# A nanobody interface with nicotinic acid mononucleotide adenyltransferase

## The starting design

The starting design is a 118-residue nanobody (VHH) directed at nicotinic acid mononucleotide adenyltransferase from a Marinimicrobia bacterium. The target sequence may represent one domain of the protein.

Target sequence: MRNYLIISLLFLSVGFCQQIIHTTAYENGNIKSITYYNKTRNGLEKVKYEQYYKNGQKMEEITFKDDKQVGKWTFYNIDGSVRGVIEY

Starting nanobody: QVQLVESGGGLVQAGGSLRLSCAASRSVSSAIRMGWYRQAPGKQRELVADILIGGSTNYADSVKGRFTIARDNAKNTAYLQMNSLKPEDTAVYYCNAVKYLGGRVELWGQGTQVTVSS

Predicted complex (target, then binder):
Amino acid sequence: MRNYLIISLLFLSVGFCQQIIHTTAYENGNIKSITYYNKTRNGLEKVKYEQYYKNGQKMEEITFKDDKQVGKWTFYNIDGSVRGVIEY
Amino acid sequence: QVQLVESGGGLVQAGGSLRLSCAASRSVSSAIRMGWYRQAPGKQRELVADILIGGSTNYADSVKGRFTIARDNAKNTAYLQMNSLKPEDTAVYYCNAVKYLGGRVELWGQGTQVTVSS
């Protein structure tokens, strides 16, 4: 499967941490995924991941800390209704 | 490295049944989602069914009531029971698993052909 990777970088510079955002898109141009990183003194740390359906609706919202599952993970049906929630 | 291998495809008459299996080379018990997609000639790959780690299932409208997805983490396997098969179910079926280890990791099988003749 060929994936089209679109990388968008947004810097929030407040003198401490910078957040970097990586996006991918479907062939129709709609957002497929967004990965959020915090820039730390030790490099990039993945902190959040969002996946989308081809129609633009959110499929899942996932959070991490120290490479571990944390927080509330939410999964959606294609119609936007909540399908499931897992709390870590 | 985890590899996913599909089996159980083949040629079947309309109205018949097949059970697809997706075996993982290593544990997929941490996979938050396992599922099946299909791609018919000239069409885009579409979701058929998936199952969350908590047991919640989702089905494409075209297969609801006919297909059933299940997972057996002890056997590192997912199953798709396909009943009342129709010629329009003809496609290559792909197993998919999603894991989160420092980020989202998506795994795909090589696919298995299902052909439903009228």

All structures and effects described here come from comparing computed models, and none is measured. Residues are numbered sequentially along each chain, not by an antibody numbering scheme.

The nanobody sits mainly against the target's strands. In CDR1, binder I32 rests on target W73 and F75, while binder R33 forms a salt bridge with target E60 and lies near the like charge of target R83. CDR2 gathers around that arginine. Binder D50 pairs with its charge, D50 and S56 make backbone hydrogen bonds with it, and L52 lies against both it and target F75.

In CDR3, binder Y100 contacts target Y49, I62, F64 and W73 and hydrogen-bonds to E60. Binder R104 lies along target Y49 and Q51, with a hydrogen bond to Q51 and a salt bridge to E60. Framework Q44 adds a hydrogen bond to target K54.

Each variant is built on, and compared with, the best design so far, called the incumbent. Replacements always refer to the binder.

## CDR1 and CDR2 at target W73, F75 and R83

In this model, I32W/T57Y appears to leave the binder worse at binding the target. Binder I32 had rested on target W73 and F75, whereas T57 only grazed target R83. The variant cannot be placed reliably, so its contacts are unknown. The two large rings may be hard to accommodate, and the starting design remains the incumbent.

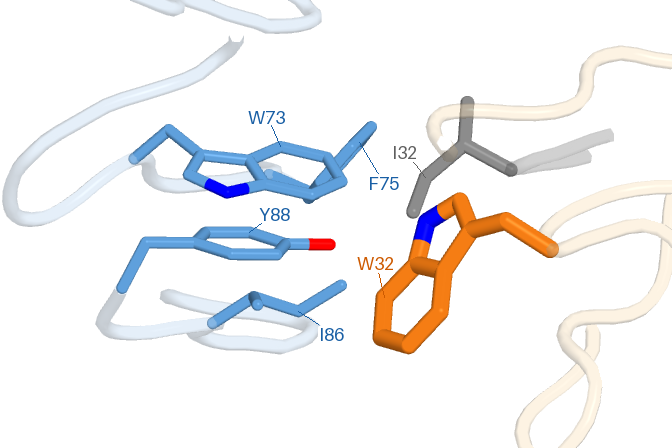
I32W with target W73, F75, I86 and Y88, showing the old side chain in gray, the new one in orange and target residues in blue. In every panel, a dashed line is a polar contact in that particular model; only those that persist from model to model count as bonds in the text.

According to the structural model, L52W/S56E decreases binding, and the pair is dropped. Both positions bordered target R83, with L52 also covering target F75. A glutamate might seem a natural partner for the arginine, but together with the much bulkier tryptophan it yields no dependable binding geometry.

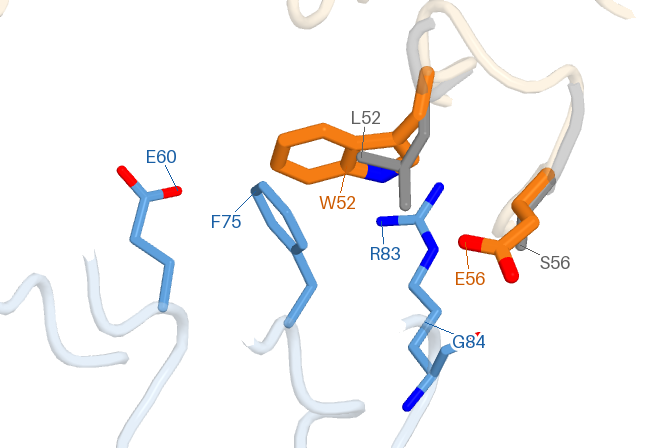
L52W/S56E laid onto the earlier design's pose, with target E60, F75, R83 and G84.

With I32V/N58A, the binder is predicted to hold the target more firmly, and this variant becomes the incumbent. Valine keeps the contacts with target W73 and F75 despite being one carbon smaller. In CDR2, alanine gives up the asparagine's faint contact with target N77 and still brushes R83. Elsewhere, binder G102 gains a backbone hydrogen bond to target K46. Smaller side chains may let the loops settle more comfortably, though neither replacement can be credited alone.

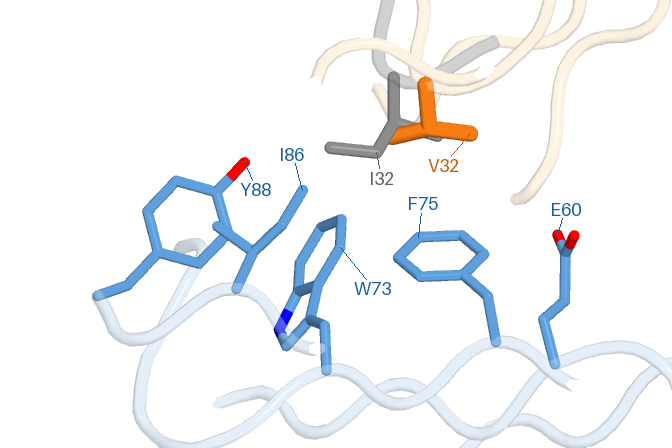
I32V with target E60, W73, F75, I86 and Y88.

## CDR3 on the aromatic surface and CDR2 around target R83

Upon V28I/Y100P, the complex is expected to form much more readily, and both replacements are carried forward. Position 28 in CDR1 makes no lasting target contact with either residue. Proline at 100 gives up the tyrosine's contacts with target Y49, E60, I62 and F64, keeps W73 and reaches Y88.

The binder also shifts on the target. Its V32 gains target I86, its R33 leaves target M59 and E60 for F75, and its Q44 meets target E27, while binder I53 loses target I86. Proline restricts the backbone and sits well against aromatic rings, which may favor this arrangement, but a contribution from V28I cannot be excluded.

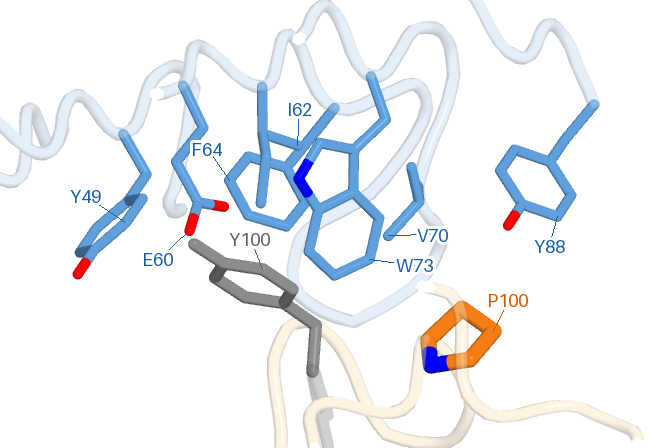
Y100P with target Y49, E60, I62, F64, V70, W73 and Y88.

D50P/L52M appears in the model to leave the binder far worse at binding, and the incumbent stands. Proline removes the charge that paired with target R83 and may distort the start of CDR2. Methionine replaces the branched leucine against target F75 and R83 with a more flexible chain. No trustworthy complex emerges to distinguish these effects.

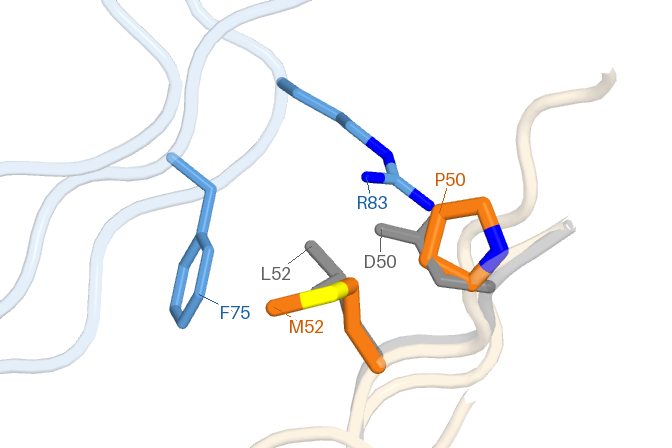
D50P/L52M laid onto the earlier design's pose, with target F75 and R83.

The model indicates that I51E/R104V sharply decreases binding, so it is not kept. Position 51 only skims target R83 before and after. Binder R104 had stretched across target Y49, I62 and W73 to bond with Q51 and E60. The short, uncharged valine reaches just F64 and W73.

Binder R33 returns from target F75 to E60 and binder I53 regains target I86, while D50 loses its backbone hydrogen bond with R83. Losing the arginine's reach and charge is a plausible cause. A charge at position 51, which usually points into the nanobody fold, may also be costly.

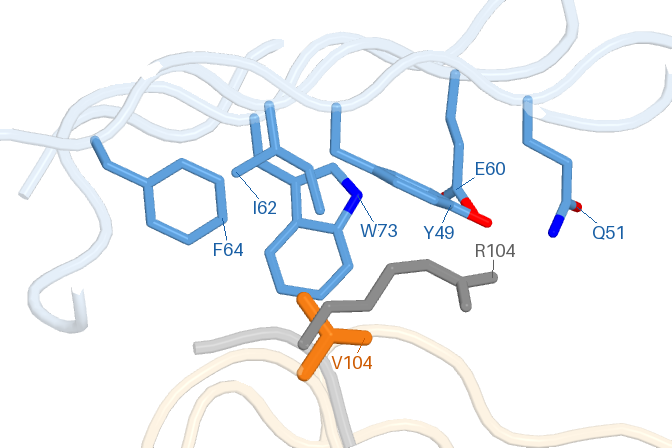
R104V with target Y49, Q51, E60, I62, F64 and W73.

With D50S/S56Y, the binder is predicted to hold the target far less firmly, and the variant is set aside. Both original residues hydrogen-bonded with target R83, and D50 also supplied a salt bridge. Serine cannot replace that charge, and tyrosine needs much more room than the serine at 56. The model finds no convincing placement for this binder.

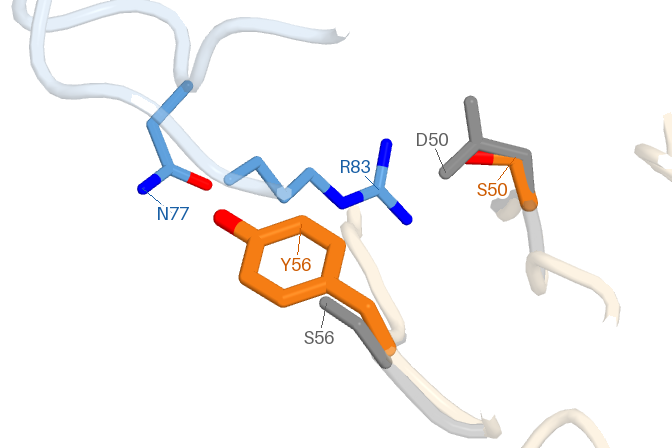
D50S/S56Y laid onto the earlier design's pose, with target N77 and R83.

Upon L52F/G103S, the modelled complex forms much less readily, leaving the incumbent unchanged. Phenylalanine retains target F75 but loses the leucine's contact with R83. In CDR3, G103 had made a backbone-to-backbone hydrogen bond with target K68, whereas serine only brushes target K46, F64, K68 and V70. Binder R104 gains some contact with target E60. Glycine permits backbone angles that other residues resist, which may be what the lost bond requires.

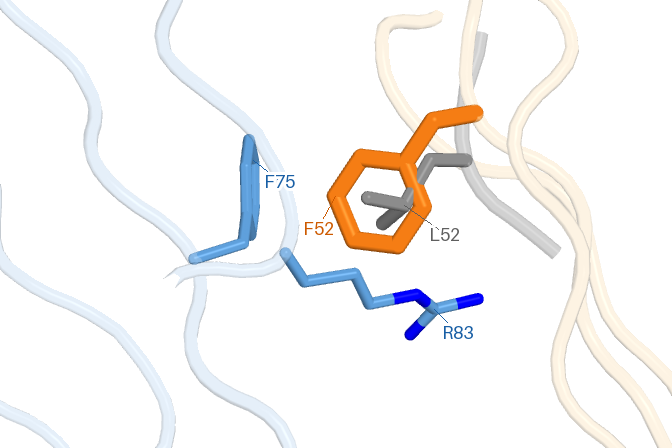
L52F with target F75 and R83.

## The charged contacts and their neighbors

In this model, R33F/R104N appears to make the binder far worse at binding, and it is discarded. Replacing binder R33, which lay on target F75, removes a positive charge close to target R83. However, asparagine at 104 can neither span the same surface as arginine nor form its salt bridge with target E60. The variant's position on the target is uncertain, so these explanations remain inferences.

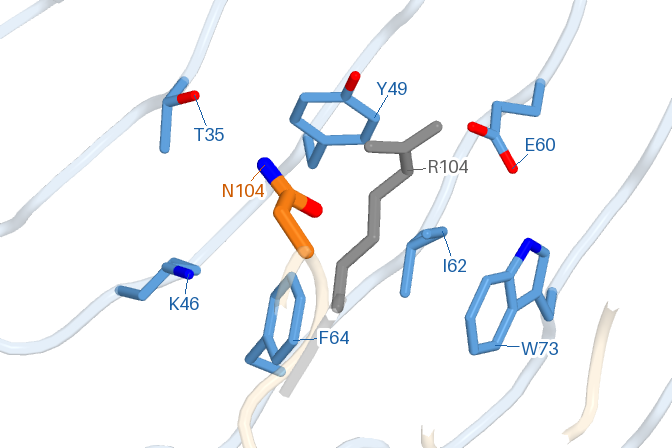
R104N with target T35, K46, Y49, E60, I62, F64 and W73.

According to the model, D50E/L52F greatly decreases binding and does not displace the incumbent. Glutamate preserves the charge facing target R83 but extends it by one carbon, and no reliable complex results. The spacing of that salt bridge may matter. However, L52F also appears in an earlier unfavorable variant and could account for the loss.

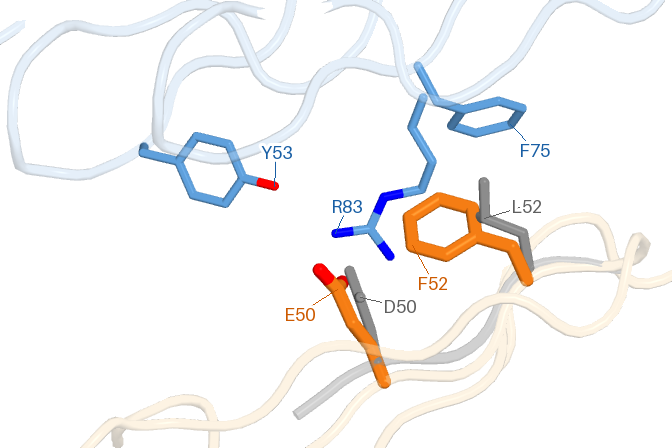
D50E/L52F with target Y53, F75 and R83.

With A58Q/G103L, the binder is expected to hold the target much less firmly, and neither replacement is kept. Glutamine turns the alanine's marginal contact with target R83 into a close one and hydrogen-bonds to target Y53. Leucine at 103, however, loses the backbone bond with target K68 and finds no stable partner.

The binder moves, separating its R104 from target Y49 and E60 and its Q44 from target E27, while its R33 takes up the E60 salt bridge. The gains at 58 apparently do not offset these losses.

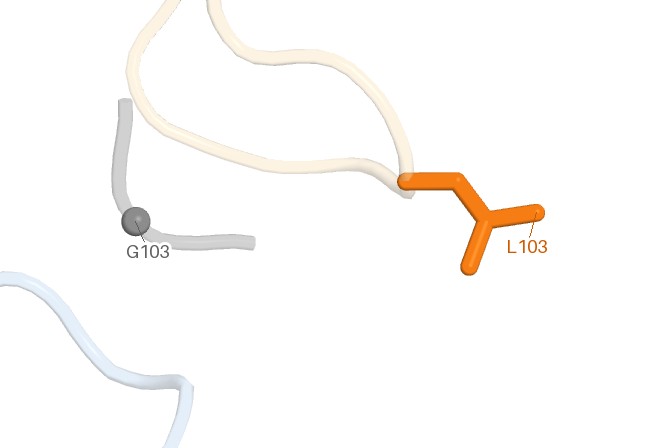
G103L with the old binder laid onto the new pose, where no target residue is close enough to be drawn.

Upon A58N/K99P, the complex is predicted to form far less readily, and the incumbent is retained. Binder A58 and K99 made only glancing contacts, with target R83 and W73 respectively, so lost contacts do little to explain why the variant cannot be placed securely. Asparagine at 58 is compatible with the starting complex. This casts some suspicion on the proline, which may overconstrain CDR3 next to P100.

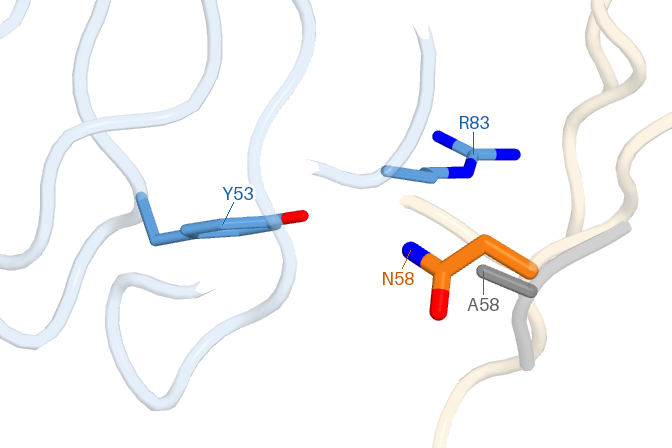
A58N with target Y53 and R83.

## The CDR3 tip and the flanking loops

L101G/G102D appears in the model to leave the binder better at binding, and it becomes the incumbent. Binder L101 had no consistent target contact, and the glycine replacing it just reaches target K68. Aspartate at 102 lies against that lysine, which G102 only skimmed. A negative charge suits this neighborhood, although the modelled contact is not a salt bridge. Glycine at 101 may also help the loop turn.

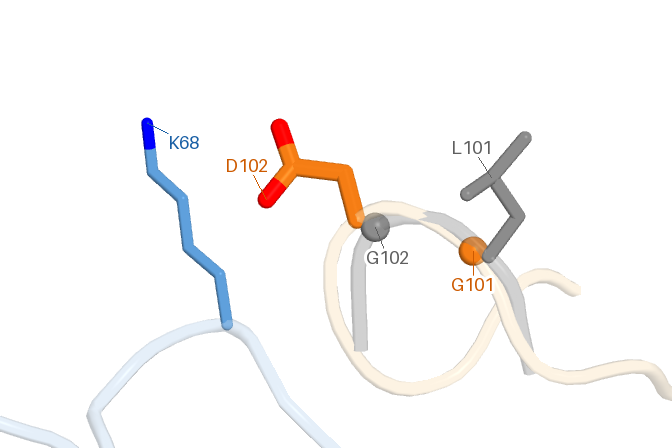
L101G/G102D with target K68.

The structural model suggests that L52M/S56I decreases binding, so it is not carried forward. Methionine preserves the contacts with target F75 and R83. Isoleucine keeps the backbone hydrogen bond with R83 but, lacking a hydroxyl, loses the serine's other bond to it.

Binder D50 also loses its backbone bond with R83, and Q44 loses close contact with target E27. Binder R33 moves away from R83 and R104 gains a hydrogen bond to target Q51, but these changes seem not to compensate for the thinner network around R83.

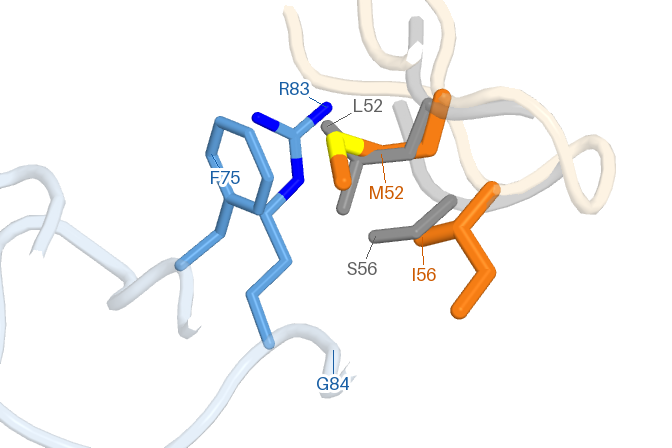
L52M/S56I with target F75, R83 and G84.

With R33N/D102N, the binder is predicted to hold the target far less firmly, and the incumbent stays. Asparagine at 33 keeps only a trace of the arginine's contact with target F75. N102 leaves target K68, hydrogen-bonds to target T35, K46 and Q69, and lies against K46 and Y49.

The binder repositions, bringing its I53 onto target W73 and I86 and its P100 onto F75, while its V32 loses W73, F75 and I86 altogether. The new polar bonds may be a poor exchange for that hydrophobic fit.

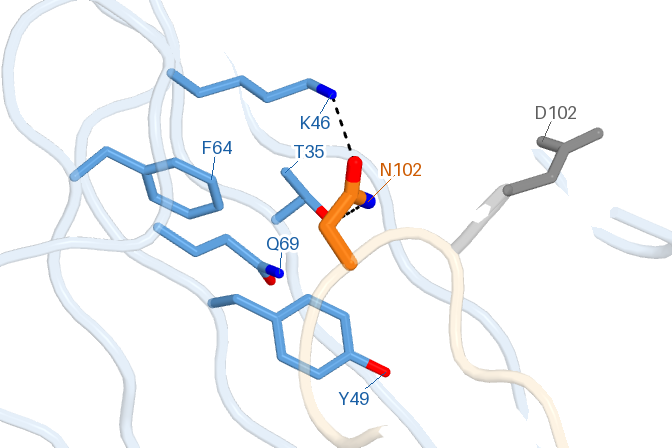
D102N with the old binder laid onto the new pose, showing target T35, K46, Y49, F64 and Q69.

Upon A58T/P100D, the computed complex forms less readily, and the variant is dropped. Threonine at 58 contacts target Y53 and hydrogen-bonds to R83. Aspartate at 100 stays against target Y88 and bonds to it and Q69, but loses the proline's contact with W73.

In the altered orientation, binder G103 bonds to target Q69, R104 gains target Q51 and F64, and R33 moves away from R83. Framework Q44 and R45 lose their hydrogen bonds with target K54. That loss, together with a charge placed by an aromatic surface, may outweigh the added bonds.

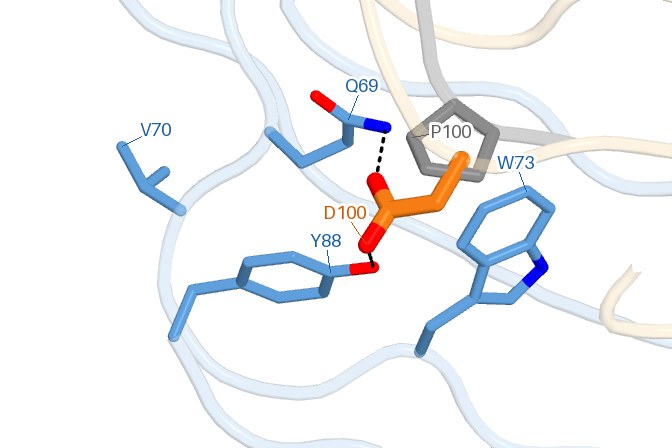
P100D with target Q69, V70, W73 and Y88.

In this model, V32I/D102G appears to leave the binder worse at binding, and it is not adopted. Both replacements restore starting residues. Isoleucine keeps target F75 and I86 but loses W73, despite being larger than valine, and glycine retains only a light contact with target K68. The result is consistent with a preference for V32, D102 or both.

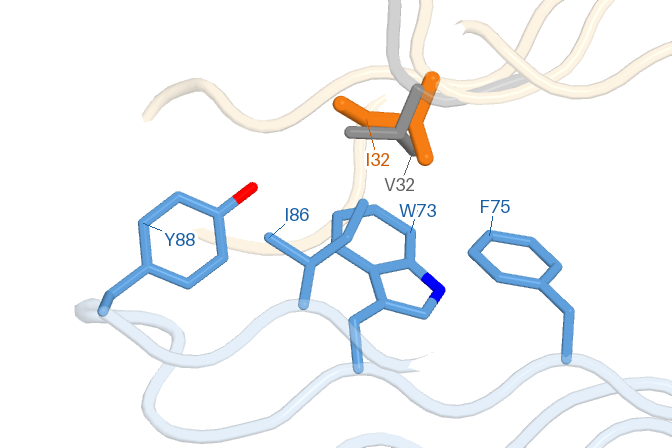
V32I with target W73, F75, I86 and Y88.

## The resulting design

The best design carries V28I/I32V/N58A/Y100P/L101G/G102D. Its interface is modelled with confidence, and it is predicted to bind far better than the starting nanobody.

Final nanobody: QVQLVESGGGLVQAGGSLRLSCAASRSISSAVRMGWYRQAPGKQRELVADILIGGSTAYADSVKGRFTIARDNAKNTAYLQMNSLKPEDTAVYYCNAVKPGDGRVELWGQGTQVTVSS

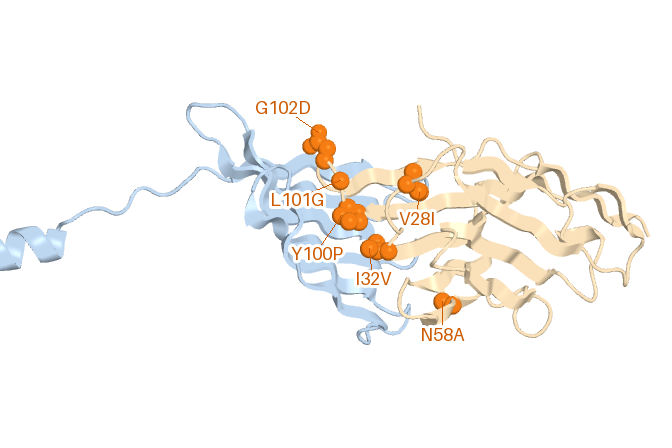
The whole final complex, with the target in pale blue, the binder in pale orange and side chains that differ from the start as orange spheres.

## What this target wants from a binder

Because every variant changes two positions, preferences for single residues are inferences. On the hydrophobic surface formed by target W73, F75, I86 and Y88, the predictions favor compact nonpolar side chains, namely binder V32 and P100 supported by V98. Binder R33 also lies against F75, and both variants that replace it fare much worse.

Around target R83, they favor a short acid at binder position 50, leucine at 52 and a small hydrogen-bonding serine at 56, with alanine at 58 on the margin. At 104 they favor arginine, long enough to cross target Y49, I62 and W73 and charged to pair with E60. At target K68, the preferred CDR3 tip is G101, D102 and G103, with the last supplying a backbone hydrogen bond. Framework Q44 and R45 complete the interface at target E27 and K54.

The predictions argue against large aromatics at 32, 52 and 56, replacing D50, shortening R104, adding a side chain at 103 and placing a proline at 99. They also disfavor new hydrogen bonds that come at the cost of the established contacts with the target's aromatic surface, R83, E60 or K68.